Student: The target is an ACB domain-containing protein from Ecdysozoa: MAFEEAADKVKKLKTSPNNDELLELYALYKQGTVGDNNTAKPGMLDMKGKAKWSAWDGKKGTPQAKAKELYIAKVDELVGKYGLQ

The starting nanobody is: EVQLVESGGGLVQPGGSLRLSCAASGFTFGTAYNIGWVRRAPGKGEELVARIETLLGITSYADSVKGRFTISADISKNTAYLQMNSLRVEDTAVYYCARGRLSRRLTSGGFDYWGQGTLVTVSS

Backbone model:
């Protein structure tokens, strides 16, 4: 509920988050929904995949429930920073 | 040189569907940009009807089109699409594809490169 509600709020932000904010949201979402990154590092030609992979990999060791809490907190921070539509 | 080329506009009856395409060059989808569809009807201001952030695929829609329009992107073709279903006479407008940087407001003013526009006319 709260985690899913936070994900919906991201779609309603008045301002497009910056690159670091987007990658942090992605990483916490993946850590919360899947857990530790268990995929092979993308190849050298997949620059976007490398950024996403590395962000998720950096959350390794964070329990899924904690990652969901951190995701919610990050979204609340962004709502305060940018406002909702 | 950044270019956006729209296609797919035309005349359609109320209740009908159209799919607009926006072919981009001079930058790559999957880089963190917003692609938006902005419409301008005669005598009205600009309305951002849909946008997609091309790194994570995050979308948002104007209330006027929610449930009827869907924005998508095909990174391999560097092309964005606007699927417009259940069209109404009030959807008649010139539709522009536009690119915006991150950290910009999600309004027409947050976009820096614009296509030429494609006319959509919804009429009996």
């Amino acid at each position: 509920m709260a985690f899913e509600e936070a994900a919906d709020k991201v779609k309603k932000l008045k301002t497009s988050p910056n690159n670091d904010e987007l990658l942090e949201l992605y990483a916490l979402y993946k850590q919360g929904t899947v857990g530790d990154n268990n995929t092979a590092k993308p190849g050298m030609l997949d620059m976007k995949g490398k950024a996403k992979w590395s962000a998720w990999d950096g959350k390794k060791g964070t329990p899924q429930a904690k990652a969901k809490e951190l995701y919610i907190a990050k979204v609340d921070e962004l709502v305060g920073k940018y406002g909702l539509q | 040189e950044v270019q956006l080329v729209e296609s797919g506009g035309g005349l359609v009856q109320p209740g009908g569907s159209l799919r607009l395409s926006c072919a981009a060059s001079g930058f790559t989808f999957g880089t963190a940009y917003n692609i938006g569809w902005v419409r301008r009807a005669p005598g009205k201001g600009e309305e951002l009807v849909a946008r997609i952030e091309t790194l994570l695929g995050i979308t948002s829609y104007a209330d006027s089109v929610k449930g009827r329009f869907t924005i998508s992107a095909d990174i391999s073709k560097n092309t964005a699409y606007l699927q417009m279903n259940s069209l109404r006479v009030e959807d008649t407008a010139v539709y522009y594809c536009a690119r915006g940087r991150l950290s910009r407001r999600l309004t027409s003013g947050g976009f820096d490169y614009w296509g030429q526009g494609t006319l959509v006319t919804v009429s009996s």

Tutor: The structures, and every verdict on whether a swap strengthens, weakens or preserves binding, are computed rather than measured.

Student: Numbering each chain sequentially, what does the binder swap S103G in CDR3 do?

Tutor: It comes out far ahead in the prediction and becomes the running best. Serine and glycine both make a backbone-to-backbone hydrogen bond with target S16, so the contacts don't explain the gain. Glycine may let the loop adopt that bonding shape with less strain.

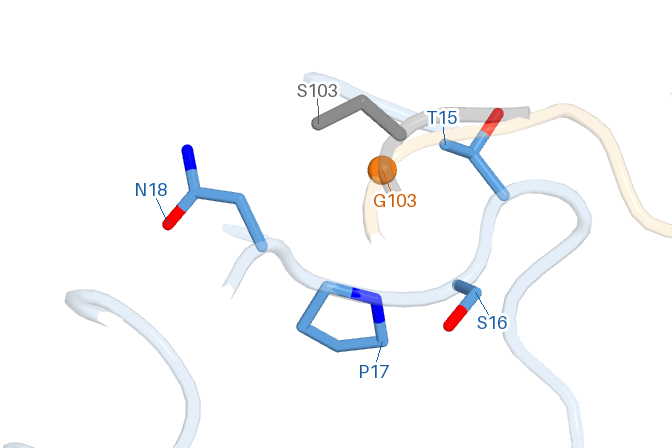
S103G beside target T15, S16, P17 and N18, with the old side chain gray, the new one orange and the target blue. Dashes in these pictures mark polar contacts in a single prediction; the text follows the consensus of the predictions, so the two can differ.

Student: Keeping G103, what about L106T further along CDR3?

Tutor: That design falls far behind in the prediction. L106 bonds to target K14 through the backbone and rests against target K14, T15 and S16. With threonine, the binder cannot be placed reliably. The shorter, polar side chain probably covers this loop less well.

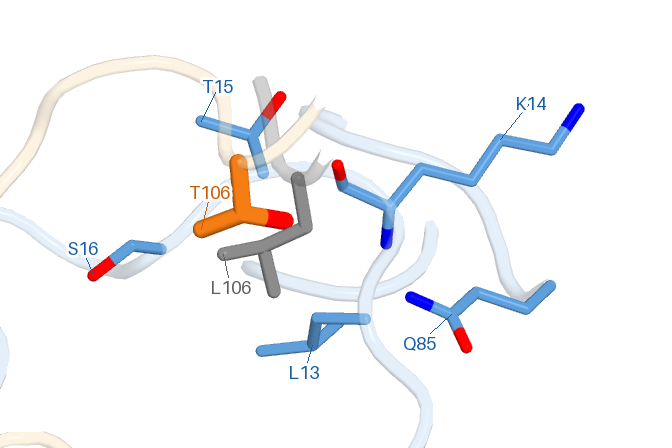
L106T laid onto the earlier design's pose, near target K14, T15 and S16.

Student: And L55Q, in CDR2?

Tutor: The prediction puts it far behind. L55 nestles among target L22, L23, K48 and K52. Glutamine trades that for a hydrogen bond to target N19, and binder T54 loses its backbone bond to target K48. A polar contact seems poor compensation for hydrophobic packing.

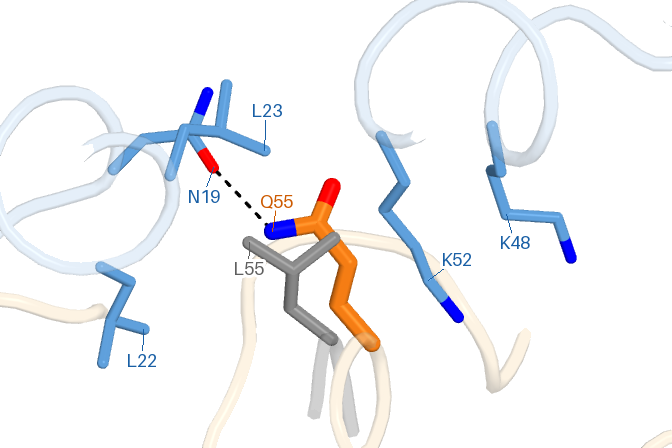
L55Q among target N19, L22, L23, K48 and K52.

Student: How does T31G in CDR1 fare?

Tutor: It comes out ahead in the prediction, joining G103 in the running best. Either residue only grazes target K48, so no new contact accounts for this. Extra backbone freedom may help CDR1 settle.

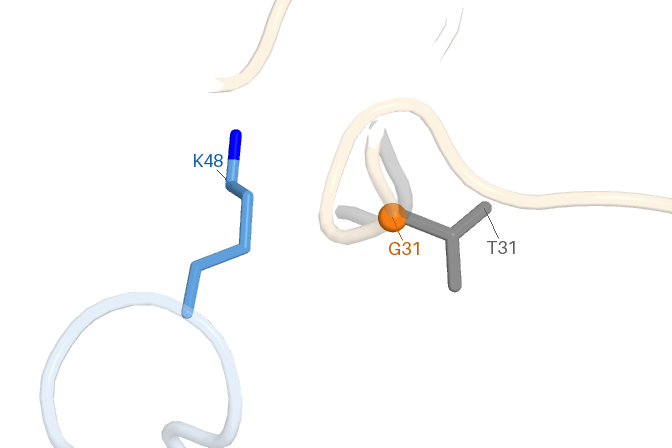
T31G near target K48.

Student: What happens with G57D in CDR2?

Tutor: The prediction is about level, so G57 stays. Neither residue keeps a lasting contact with the target, which may be why a charge is tolerated. Binder S60 loses its hydrogen bond to the backbone of target K11, at no evident cost.

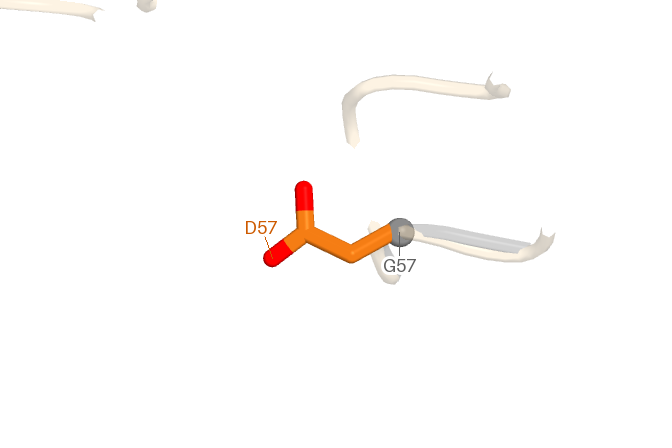
G57D, with no target residue close enough to draw.

Student: What does L55Q do now that G31 is in place?

Tutor: Again it lands far behind in the prediction. Glutamine only brushes target N19, L23, K48 and K52, replacing leucine's close packing. Binder F29 also loses its backbone bond to target K48, and binder I58 its packing against target K11, suggesting that L55 steadies the surrounding loops.

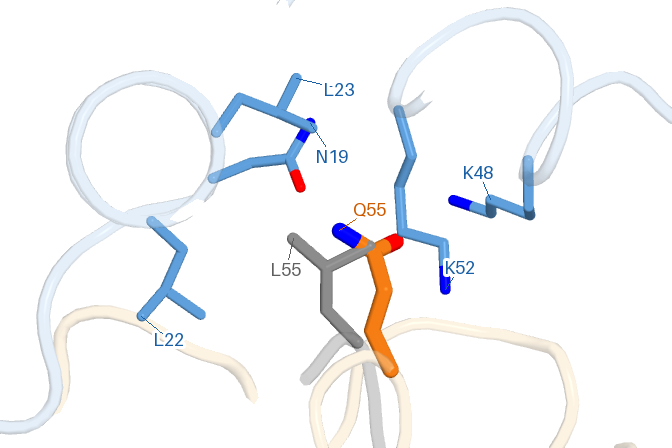
L55Q with target N19, L22, L23, K48 and K52.

Student: What about R51T, at the start of CDR2?

Tutor: It comes out far behind in the prediction. R51 has only a glancing contact with target S16, and threonine has no stable one, which hardly explains so large a drop. Arginine might support the binder's own loop structure.

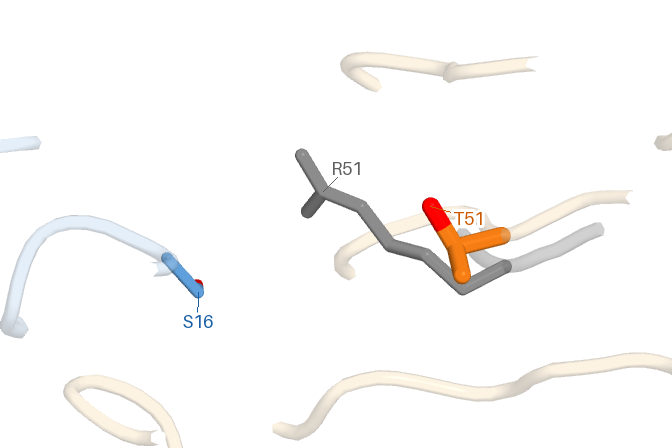
R51T near target S16.

Student: Suppose G31F in CDR1 comes together with L56W in CDR2?

Tutor: The pair trails far behind in the prediction. F31 loses the light touch on target K48. W56 keeps leucine's contacts with target L22, Y26 and K52 and adds L23, but binder F29 and T54 lose their backbone bonds to target K48, and binder L55 leaves target L22. Binder R105 also nears the like-charged target K14. Added bulk may displace the loops, though neither swap can be blamed alone.

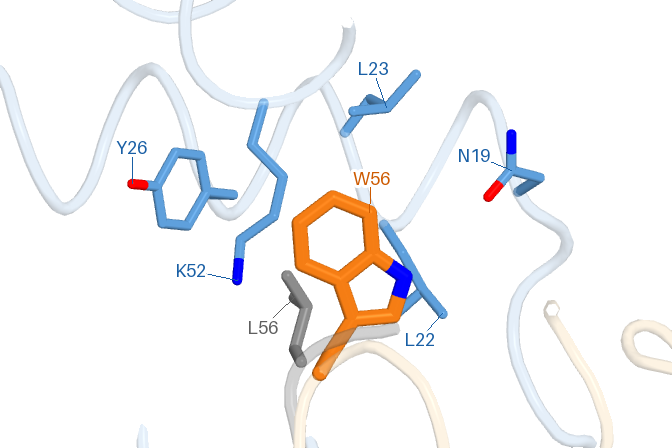
L56W among target L22, L23, Y26 and K52.

Student: And F29E with L56Y, in those same loops?

Tutor: This design is roughly even in the prediction, and neither swap is kept. E29 loses the backbone bond to target K48. Y56 stays against target Y26 but exchanges L22 and K52 for L25 and Y29, while binder L55 gains target N19. Gains and losses may cancel.

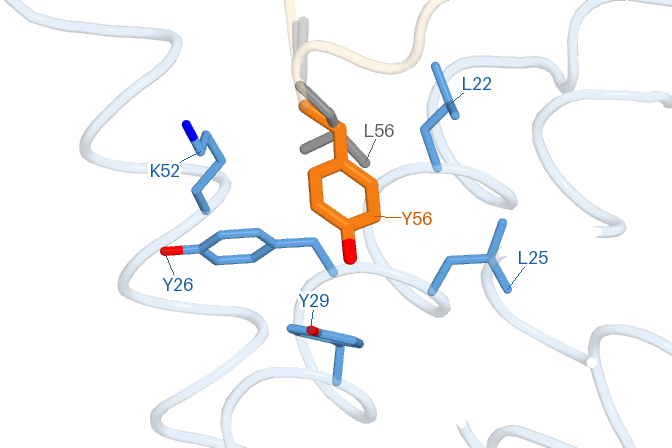
L56Y with target L22, L25, Y26, Y29 and K52.

Student: What does I58P do in CDR2?

Tutor: It drops far behind in the prediction. I58 lies against target K11, whereas the proline design has no dependable modelled position. Proline restricts the backbone and removes its amide hydrogen, so it may distort this stretch.

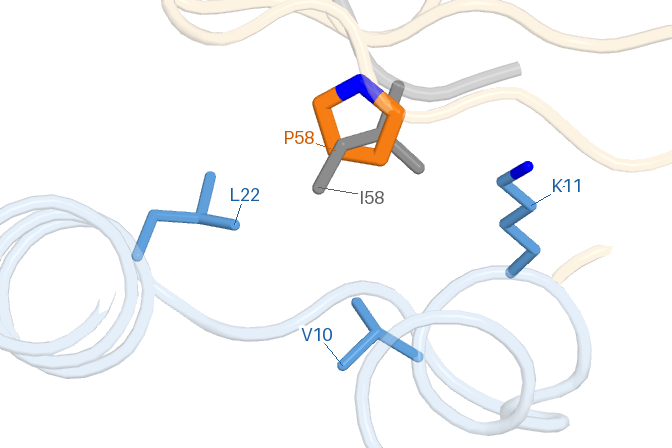
I58P near target V10, K11 and L22.

Student: Back in CDR3, how about L102F?

Tutor: The prediction leaves it far behind. L102 fits against target N18, N19 and L22, while phenylalanine retains only N18. Binder L55 also loses target K52, and binder S60 its bond to target K11. The ring is hydrophobic too, but apparently the shape doesn't suit.

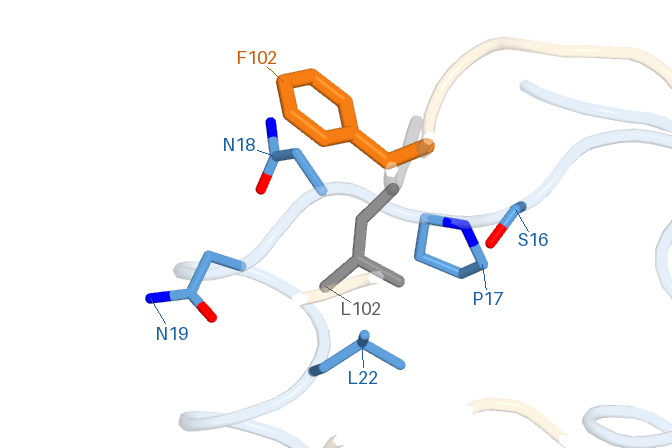
L102F beside target N18, N19 and L22.

Student: What about the CDR3 neighbours R105S and L106V together?

Tutor: They come out far behind in the prediction. Position 105 skims target K14 and T15 either way, and V106 keeps leucine's backbone bond and packing partners, adding target Q85. Further off, binder L55 trades target K52 for N19, and binder S60 loses its bond to target K11. The local contacts don't explain the drop, and the swaps' effects can't be separated.

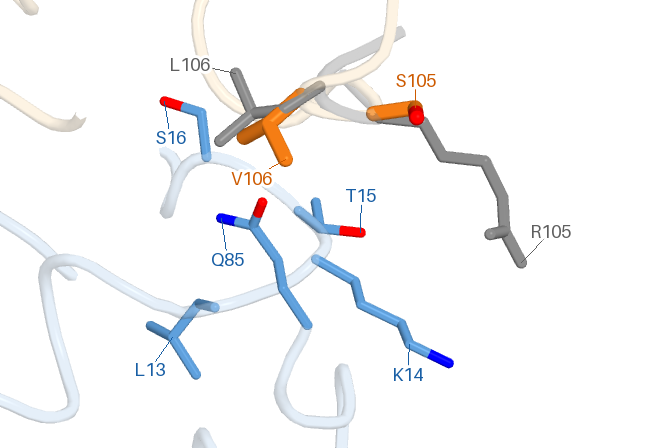
R105S and L106V with target K14, T15, S16 and Q85.

Student: And R104P with D112A, also in CDR3?

Tutor: That design is far behind in the prediction, with no trustworthy placement on the target. R104 shares a backbone hydrogen bond with target S16, which proline could disrupt. D112 has no persistent target contact, but might help organize the loop, so either swap could contribute.

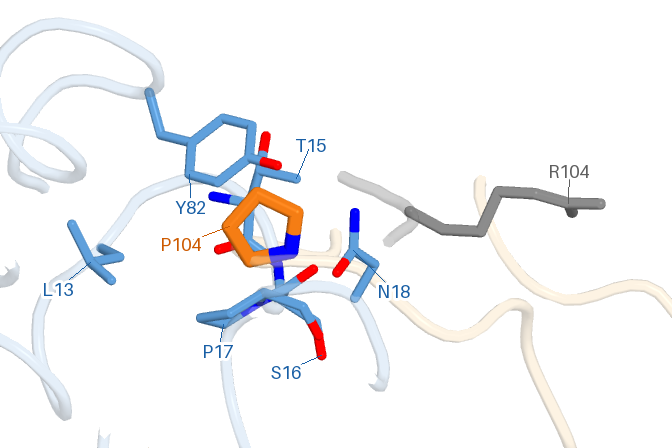
R104P laid onto the earlier design's pose, near target T15, S16, P17 and N18.

Student: How do G30K in CDR1 and I52L in CDR2 fare?

Tutor: Together they come out ahead in the prediction, and both enter the running best. G30 only grazes target K48, whereas K30 makes a backbone hydrogen bond to it. Position 52 has no stable target contact before or after. The new bond is a plausible cause, but L52 could also help from within the binder.

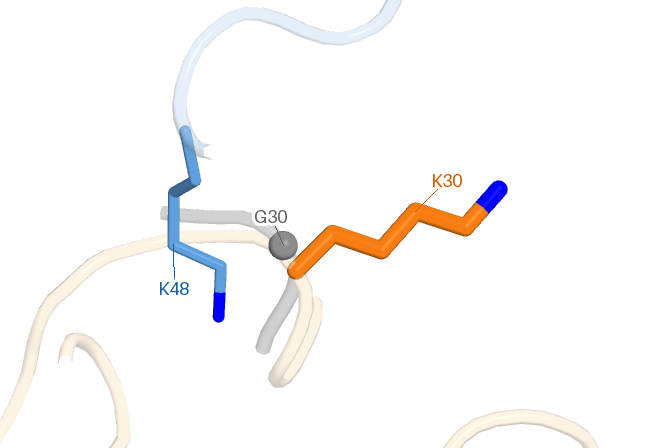
G30K beside target K48.

Student: On that background, what does L102E do?

Tutor: It falls far behind in the prediction. Glutamate keeps target N18 and L22 but loses N19, and binder R105 comes close to target K14, another positive charge. Partly burying a carboxylate where leucine sat is probably costly.

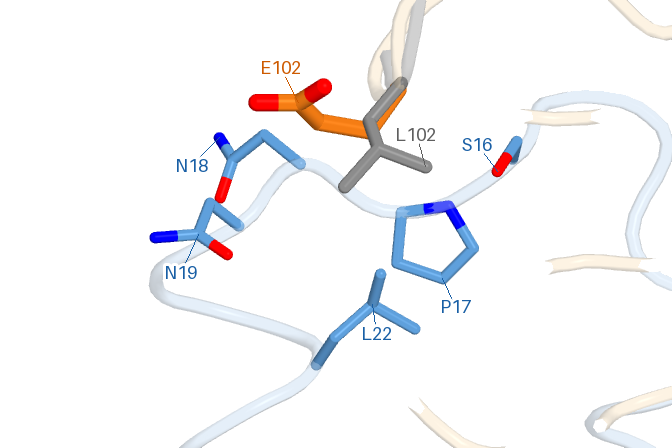
L102E beside target N18, N19 and L22.

Student: What if L55Q is combined with G103T?

Tutor: The prediction places this far behind, and yields no reliable complex. In the running best, L55 packs against the target's helices and makes a backbone bond to target K52, while G103 bonds to target S16. L55Q already fares badly alone, so threonine's share is unclear, though it may strain CDR3.

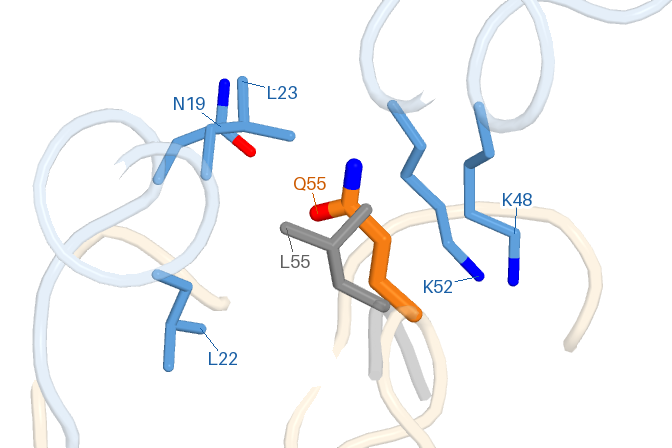
L55Q laid onto the earlier design's pose, among target L22, L23, K48 and K52.

Student: And L55Y with T59M, both in CDR2?

Tutor: They come out far behind in the prediction. Tyrosine keeps target L22, L23 and K48, but loses both the packing and the backbone bond with K52. Position 59 just brushes target K11 either way. Binder S60 gains packing against target K11, but binder F29 loses its bond to target K48, and binder K66 nears the like-charged target K12. The ring may be too large, although its effect isn't isolated.

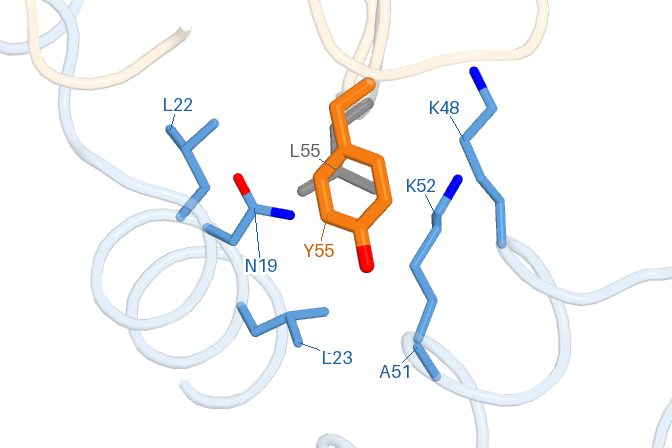
L55Y among target L22, L23, K48 and K52.

Student: What about L102I?

Tutor: It comes out behind in the prediction, though by less than phenylalanine or glutamate. Isoleucine holds target N19 and L22 but loses N18. Since it matches leucine in size and greasiness, where the side chain branches seems to matter.

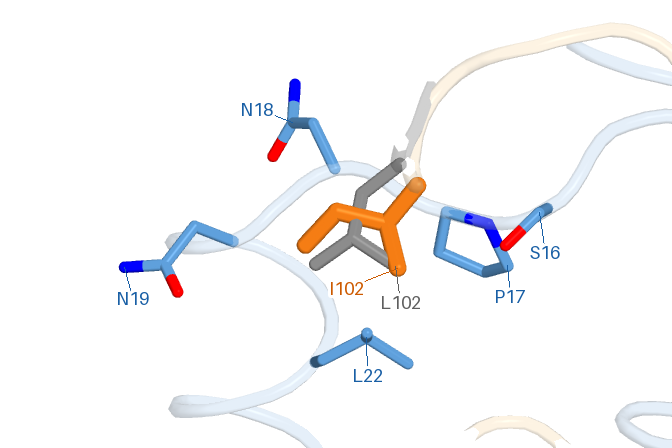
L102I beside target N18, N19 and L22.

Student: What do R104G and L106G do together?

Tutor: The design ends up far behind in the prediction, with its placement uncertain. R104 and L106 make backbone bonds to target S16 and K14 respectively. Glycines could in principle do so too, but they remove the leucine's packing and may leave CDR3 too floppy.

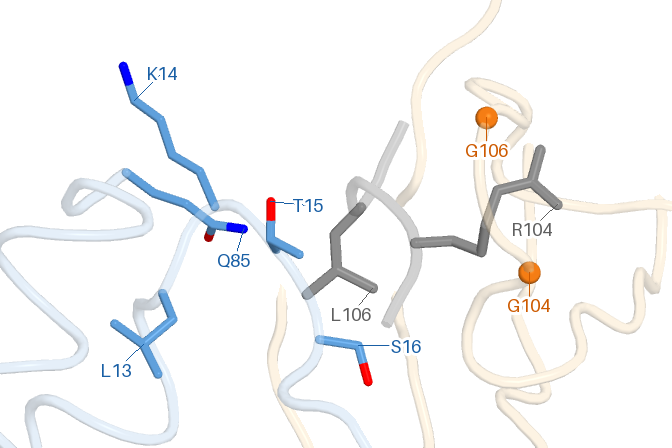
R104G and L106G laid onto the earlier design's pose, near target K14, T15 and S16.

Student: Which design is best overall?

Tutor: The one carrying G30K, T31G, I52L and S103G comes out far ahead of the start in the prediction, with a confidently modelled interface. Its sequence is: EVQLVESGGGLVQPGGSLRLSCAASGFTFKGAYNIGWVRRAPGKGEELVARLETLLGITSYADSVKGRFTISADISKNTAYLQMNSLRVEDTAVYYCARGRLGRRLTSGGFDYWGQGTLVTVSS

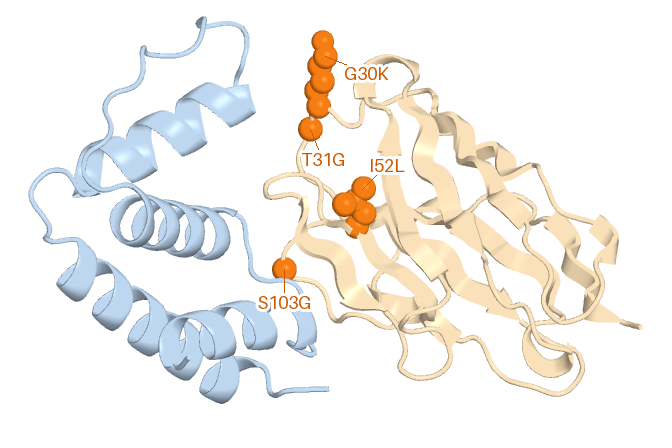
The whole final complex, with the target pale blue, the binder pale orange and the side chains that differ from the start as orange spheres.

Student: So what does this target want from a binder?

Tutor: The predictions favor a CDR3 that pairs its backbone with the target's loop, G103 and R104 with target S16 and L106 with target K14, while binder N34 also bonds to S16. Glycine is preferred to serine at 103, and leucine does best of the residues tried at 102 and 106.

Against the helices, they favor medium-sized hydrophobic side chains: L55 on target L22, L23, K48 and K52, L56 on target L22, Y26 and K52, and I58 on target K11. Binder F29, K30 and T54 add backbone bonds to target K48. G31, R51 and the pairing of K30 with L52 are also favored, although positions 31, 51 and 52 have little or no target contact.

They disfavor polar or charged replacements for the leucines at 55, 102 and 106, a ring or altered branching at 102, and proline at 58. Designs with Y55, W56, V106, or proline or glycine at 104 also fall far behind, though each carries a second swap. The predicted room for variation lies at 57 and in the combination of E29 with Y56.